# Tuning a minibinder against an Allopontixanthobacter DNA repair protein

The target is a DNA repair protein from Allopontixanthobacter, or possibly one domain of it: MPLADPRFLTFVRSHFENAREERLHVTYLDSAGHYLADETLATGLTHCAATRARTLFAKAMAADAKGFILAHNHPSGICRPSEDDIRSTDRVRHLAAALDIPLIDHLIVTTAHIYSMQSGRLL

The starting design is a 64-residue minibinder with three helices: YDDDEYFEDQFRVLIDFEFDLAFNRGYTPEERAALAELIRRLRRRLPRRNPRRFQELYNRFFGR

Predicted complex (target, then binder):
Amino acid sequence: MPLADPRFLTFVRSHFENAREERLHVTYLDSAGHYLADETLATGLTHCAATRARTLFAKAMAADAKGFILAHNHPSGICRPSEDDIRSTDRVRHLAAALDIPLIDHLIVTTAHIYSMQSGRLL
Amino acid sequence: YDDDEYFEDQFRVLIDFEFDLAFNRGYTPEERAALAELIRRLRRRLPRRNPRRFQELYNRFFGR
Repeated sequence: MPLADPRFLTFVRSHFENAREERLHVTYLDSAGHYLADETLATGLTHCAATRARTLFAKAMAADAKGFILAHNHPSGICRPSEDDIRSTDRVRHLAAALDIPLIDHLIVTTAHIYSMQSGRLL
Repeated sequence: YDDDEYFEDQFRVLIDFEFDLAFNRGYTPEERAALAELIRRLRRRLPRRNPRRFQELYNRFFGR
């Protein structure tokens, strides 16, 4: 599993170094859990949810992804999901299931920690 | 689980994908194929899951 590999966690954290605003990032995986591709889907609050879903799943198809991991940072340093994070993740999880490209996890990243929404624990 | 909230949400995503495919000229052939396949999955799966709700929403967005 990529989430047990400290090299993967370092890779995820690297996307948010020096970020002063929220960024949303996706990592696409094959059926064995191996890396296929990754993208930054949004920075800041200016992108609408429909645009992000279109980009997310179109790129998943192009990479022939069998699953994906979302990550975003909290510049505040609070490594816990907000209510909006929980609702948004649930919406994406259900859409992903309907499209047969499952959401594996959503990670919340701060300087000190990474929180896994799937497990409900710090990694 | 309240399927009605997520069902309409997924229907709106389908409509957004269909309008984007129809009117956006900037896609490469690979990007168009990817979007077309996502549309195909939703068009196949949403009516099977709730055919009455699908028809009601379709009439709301496209019919009178």

The site is mostly helical. Target residues F57, M61, L95 and L99 offer a hydrophobic surface, accompanied by polar side chains including R54, D90, R91 and H94. The binder meets them with its first two helices.

All structures and binding outcomes here are computed, and none has been measured. Each mutant is made from the current lead, the best design so far, and compared with it. Mutations are always in the binder.

## Where the two helices meet the target

The first mutant is L38→K, in helix 2, where the leucine rests against target F57, M61 and L99. It is predicted to impair binding severely, and the starting design stays. No reliable bound arrangement emerges. The likely problem is the cost of burying a charged amine among nonpolar side chains.

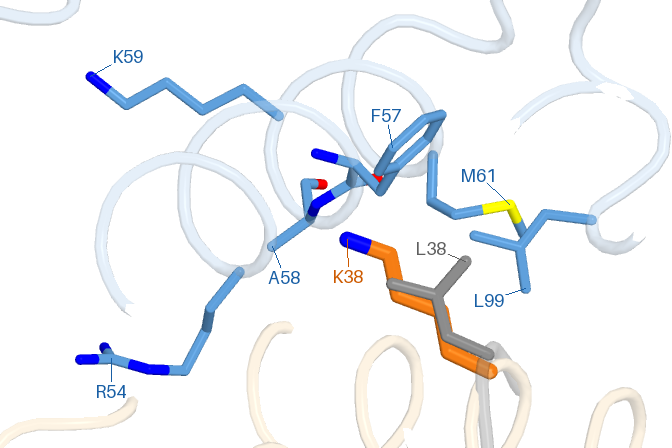
L38→K is laid onto the earlier design's pose near target F57, M61 and L99, with the old side chain gray, the new one orange and target residues blue. These views use one predicted model apiece and draw its polar contacts as dashes; the text follows the consensus of the predictions, so the two can differ.

Next come Y1→M, D20→E and R45→E. Y1 grazes target H94, D20 forms a salt bridge with target R54, and R45 hydrogen-bonds to the backbone of target A98. This mutant is expected to be a stronger binder and becomes the current lead. M1 has no lasting contact, E20 keeps the salt bridge, and E45 lies against target A98. The longer acid at 20 may reach its partner more comfortably, though this comparison cannot divide the credit.

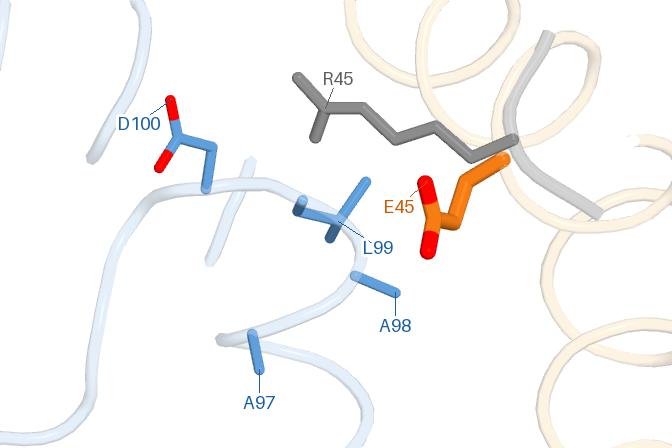
R45→E is shown beside target A97, A98, L99 and D100.

Q10→M, D16→F and E37→H span both helices. Q10 touches target L95, D16 touches target A50 and pairs with target R54, and E37 leans on target M61. The predicted loss of binding is large, and the mutant cannot be placed on the target with confidence. Phenylalanine cannot replace the salt bridge, which is one plausible cause.

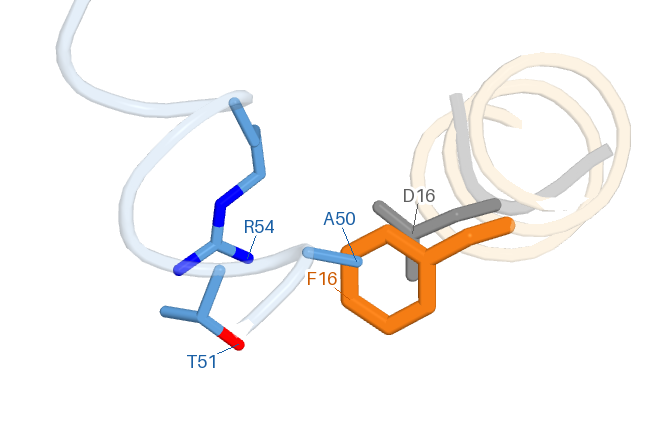
D16→F appears with target A50, T51 and R54.

E20→D shortens an acid paired with target R54, while L42→E replaces a leucine touching target L99. A much weaker binder is expected, with no dependable pose. Since the starting design accommodates D20, suspicion falls more on the new charge at a hydrophobic contact, although both mutations may contribute.

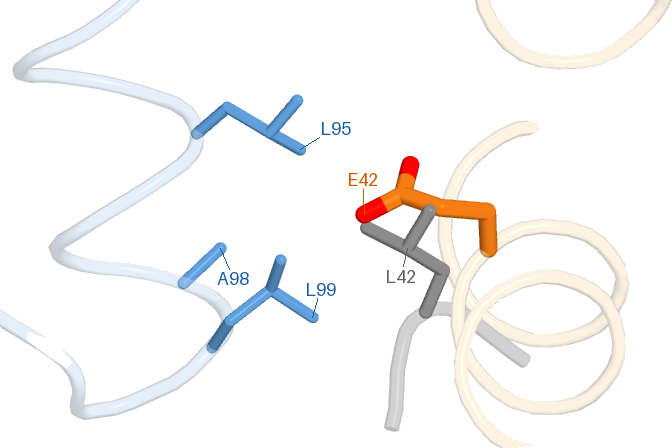
L42→E is drawn near target L95, A98 and L99.

## The rim and the connecting loop

E30→I changes a helix 2 residue that has no regular contact with the target. It is predicted to improve binding and joins the current lead. The isoleucine just brushes target A62, so it may extend the nonpolar interface a little, though such a light touch is only a partial explanation.

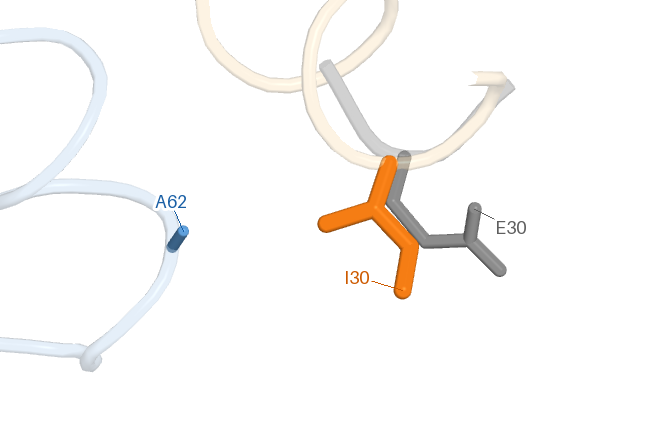
E30→I is shown next to target A62.

Y6→D, Y27→L and E45→R follow. Y6 hydrogen-bonds to target D90 and lies along target D90, R91 and H94. Y27, in the loop, hydrogen-bonds to target R54, and E45 touches target A98. The combination is expected to be a weaker binder and is dropped.

D6 now reaches only target H94, with a hydrogen bond, L27 loses contact, and R45 bonds to the backbone of target A97 and A98. Elsewhere, binder D16 gains a contact with target A50, while binder Q10, L35 and L38 lose interactions with target H94, R54 and A58, respectively. Removing the tyrosines may cost more than the new bonds return.

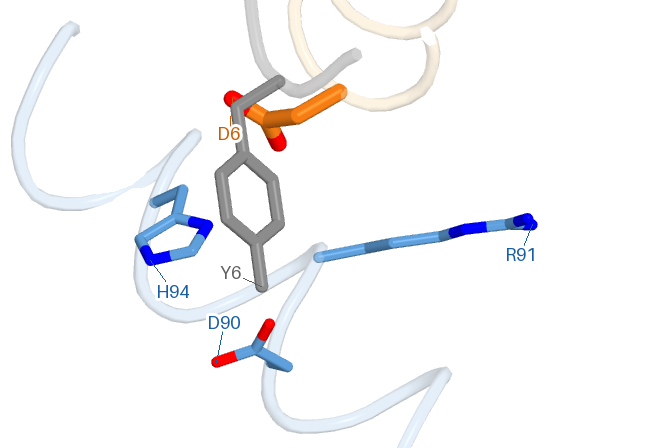
Y6→D appears beside target D90, R91 and H94.

F7→V in helix 1 and Y58→H in helix 3 replace aromatic residues that make no consistent target contact. Binding is predicted to improve, and both are carried forward. Neither new side chain engages the target. Binder D16 picks up target A50 and binder L38 loses target A58, but these shifts do not explain the gain.

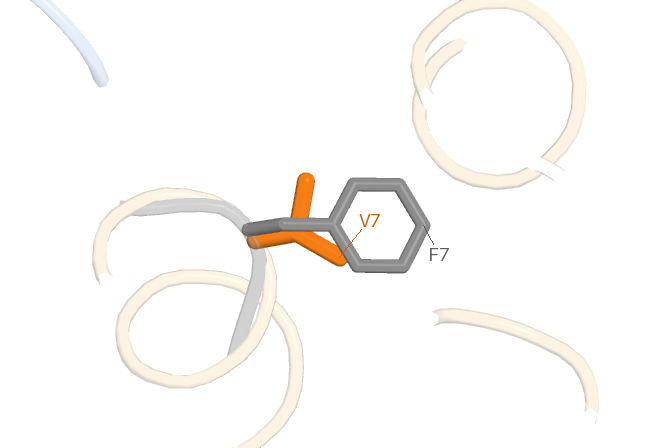
F7→V is shown with no target residue close enough to draw.

E20→D and E45→R restore two starting residues, replacing glutamates that meet target R54 and A98, respectively. Together they are predicted to impair binding greatly. D20 still makes the salt bridge and R45 adds a bond to the backbone of target A98, while binder L35 loses touch with target R54. The shorter acid might hold that arginine less favorably, but the contacts hardly account for so large a drop.

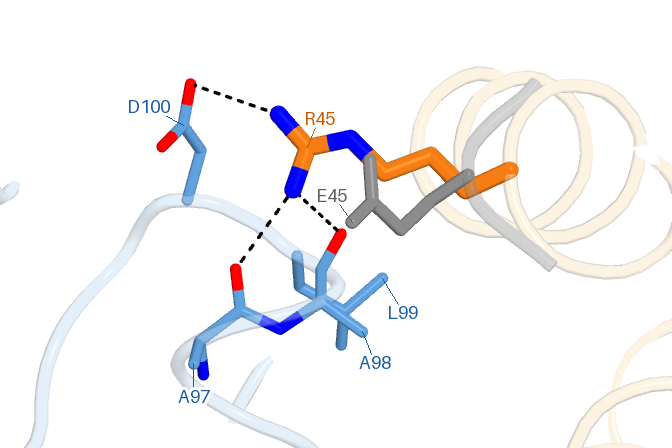
E45→R is drawn with target A97, A98, L99 and D100.

V13→I enlarges a side chain touching target L95, and Y27→I removes the loop's hydrogen bond to target R54. The expected result is a weaker binder, so the current lead stands. I13 still meets target L95, and I27 has no stable contact. Crowding at 13 or the lost bond could be responsible.

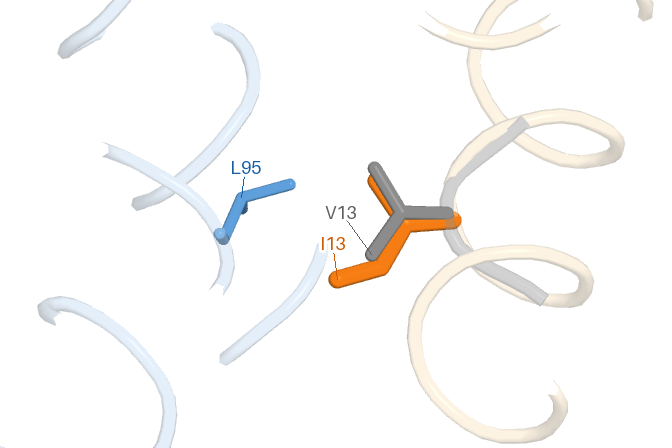
V13→I is shown against target L95.

Another mutant combines Y6→G, Y27→W and E37→D. Here Y6 engages target D90 and H94, Y27 bonds to target R54, and E37 touches target M61. Predicted binding falls sharply, and no convincing complex forms. Glycine removes the side chain and tends to destabilize helices, while aspartate has less reach than glutamate. Either could matter, as could the bulky tryptophan.

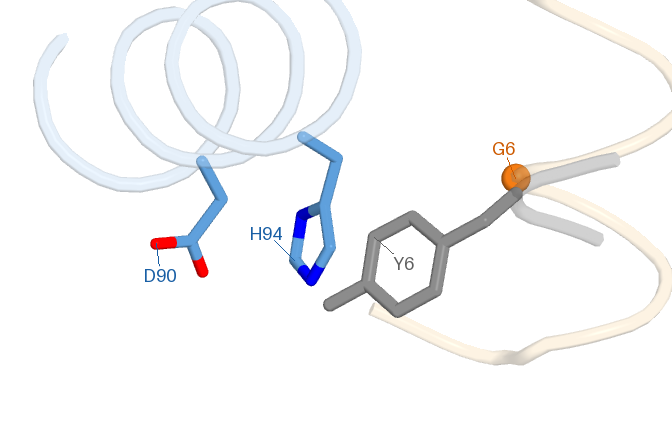
Y6→G appears with target D90 and H94.

Y27→I returns, now with I15→V in helix 1 and R52→E in helix 3. Of the old residues, only Y27 has a steady partner, target R54. This set is predicted to improve binding, and all three mutations enter the current lead. None of the new residues holds a target contact, which leaves the gain unexplained. The loop's hydrogen bond looks dispensable here, making V13→I the likelier culprit in the earlier pair.

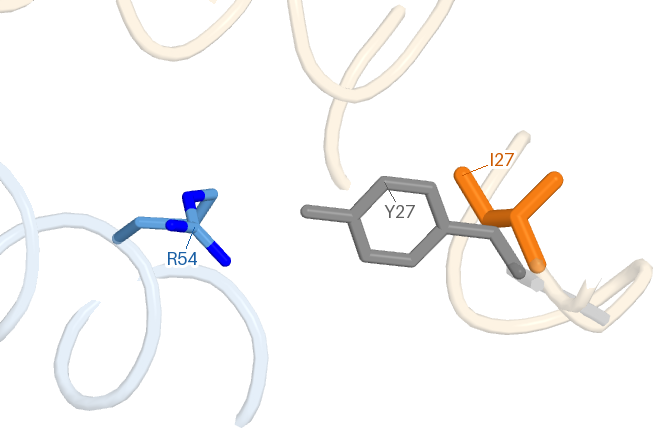
Y27→I is drawn near target R54.

## Along helix 2

E45→R is now made alone, replacing the glutamate beside target A98. It is predicted to impair binding and is not kept. Yet the arginine hydrogen-bonds to the backbone of target A97 and A98 and forms a salt bridge with target D100. These contacts do not explain the loss. Perhaps they fail to repay the cost of immobilizing a flexible side chain and stripping away its water.

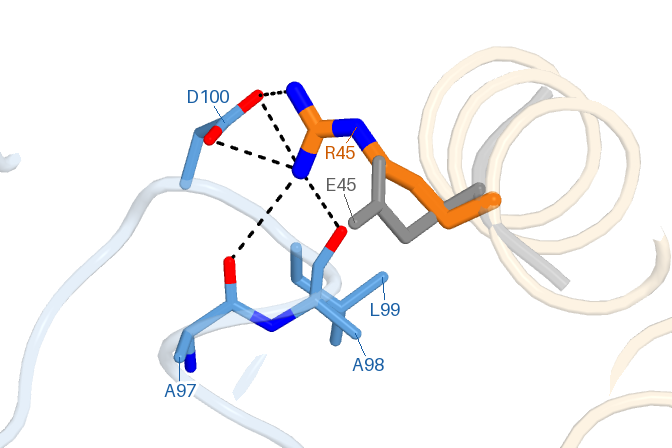
E45→R is shown alongside target residues A97 through D100.

L35→V and L38→R alter leucines a turn apart, the first touching target R54 and the second target F57, M61 and L99. This is expected to be a far weaker binder, and its placement is uncertain. As with lysine at 38, a charge in the hydrophobic patch is the probable cause, though the smaller valine may add to it.

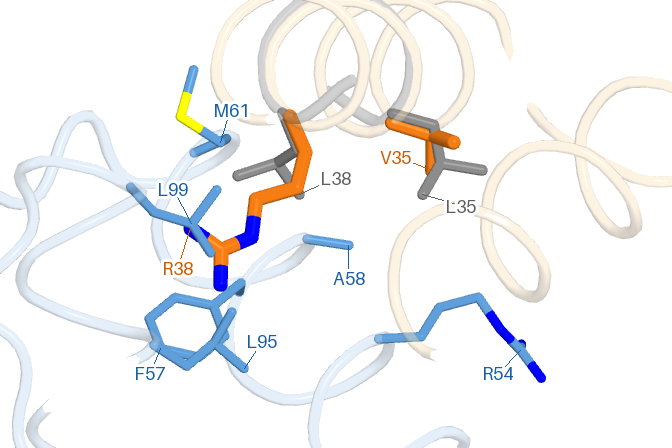
L38→R and L35→V are laid onto the earlier design's pose near target R54, F57, M61 and L99.

## Along helix 1

D4→E, Y6→T and D16→A come together. D4 has no steady partner, Y6 meets target D90 and H94, and D16 touches target A50 and forms a salt bridge with target R54. The mutations are predicted to impair binding heavily, leaving no trustworthy pose. Threonine lacks tyrosine's reach and alanine has no charge, so the helix may lose its grip at two separate points.

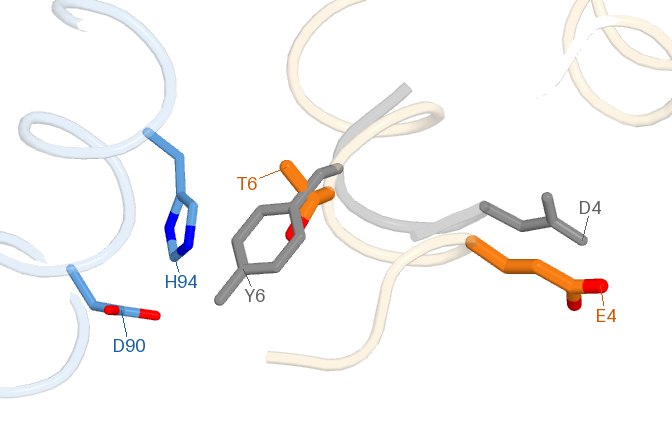
Y6→T and D4→E appear with target D90 and H94.

D9→L, V13→I and E20→D change the salt bridge to target R91, the contact with target L95 and a salt bridge to target R54, respectively. A much weaker binder is expected, and the bound arrangement is unresolved. Leucine cannot pair with a charge, and both other mutations have appeared in mutants that fared poorly, so the penalties may add up.

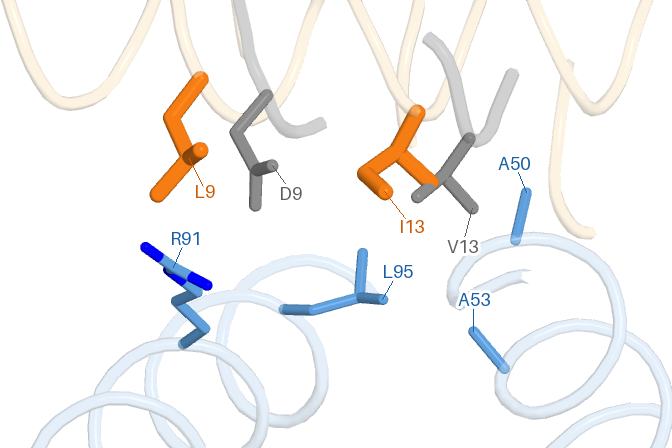
V13→I and D9→L are drawn with target A50, A53, R91 and L95.

Y6→T, D9→L and E45→R replace the tyrosine at target D90 and H94, the acid paired with target R91, and the glutamate at target A98. They are predicted to impair binding substantially, and the current lead is unchanged. T6 touches only target H94, L9 rests on target R91 without a salt bridge, and R45 again bonds to target A97, A98 and D100. Lost polar contacts on helix 1 probably compound the penalty seen for E45→R alone.

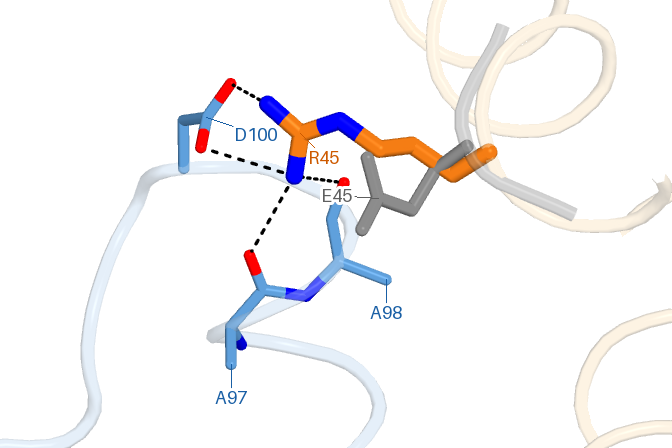
E45→R is shown near target A97, A98 and D100.

## The whole interface

The best design overall is: MDDDEYVEDQFRVLVDFEFELAFNRGITPIERAALAELIRRLRRELPRRNPERFQELHNRFFGR

It carries Y1→M, F7→V, I15→V, D20→E, Y27→I, E30→I, R45→E, R52→E and Y58→H, and is expected to be a much stronger binder than the starting design. Its interface is predicted with confidence, and binder M1 and I30 now rest against target R91 and A62, respectively.

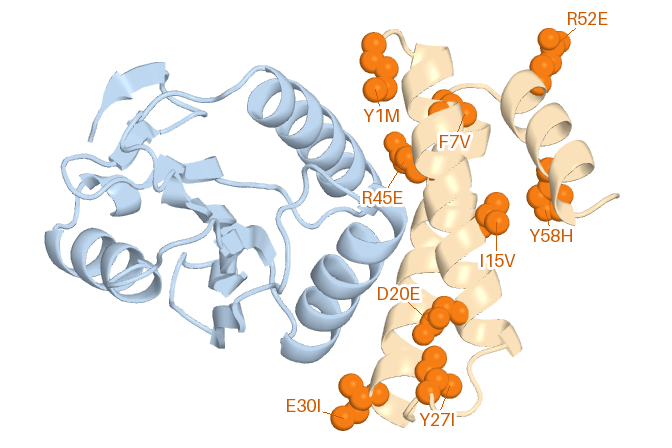
The final complex shows the target in pale blue and the binder in pale orange, with side chains that differ from the start as orange spheres.

The predictions favor a nonpolar face on the binder's helix 2. L38 sits against target F57, M61 and L99, flanked by L42 at target L99 and small A34 at target A58 and M61. Binder E37 and R41 also cover target M61, and R41 bonds to the backbone of target L99. At the ends of this face, single mutations support isoleucine over glutamate at 30 and glutamate over arginine at 45.

On helix 1, the favored designs place acids opposite the target's arginines: D9 at target R91, and D16 and E20 at target R54. They also keep Y6, with its ring and hydroxyl, at target D90 and H94, and Q10 and V13 at target L95. These preferences come from combined mutations, so each is less certain.

For predicted binding, the main things to avoid are positive charge at binder position 38 and probably an acid at 42. Shrinking Y6, removing the helix 1 acids that meet the target, shortening E20 and enlarging V13 all look risky. So does arginine at 45, whose extra polar bonds come with weaker predicted binding.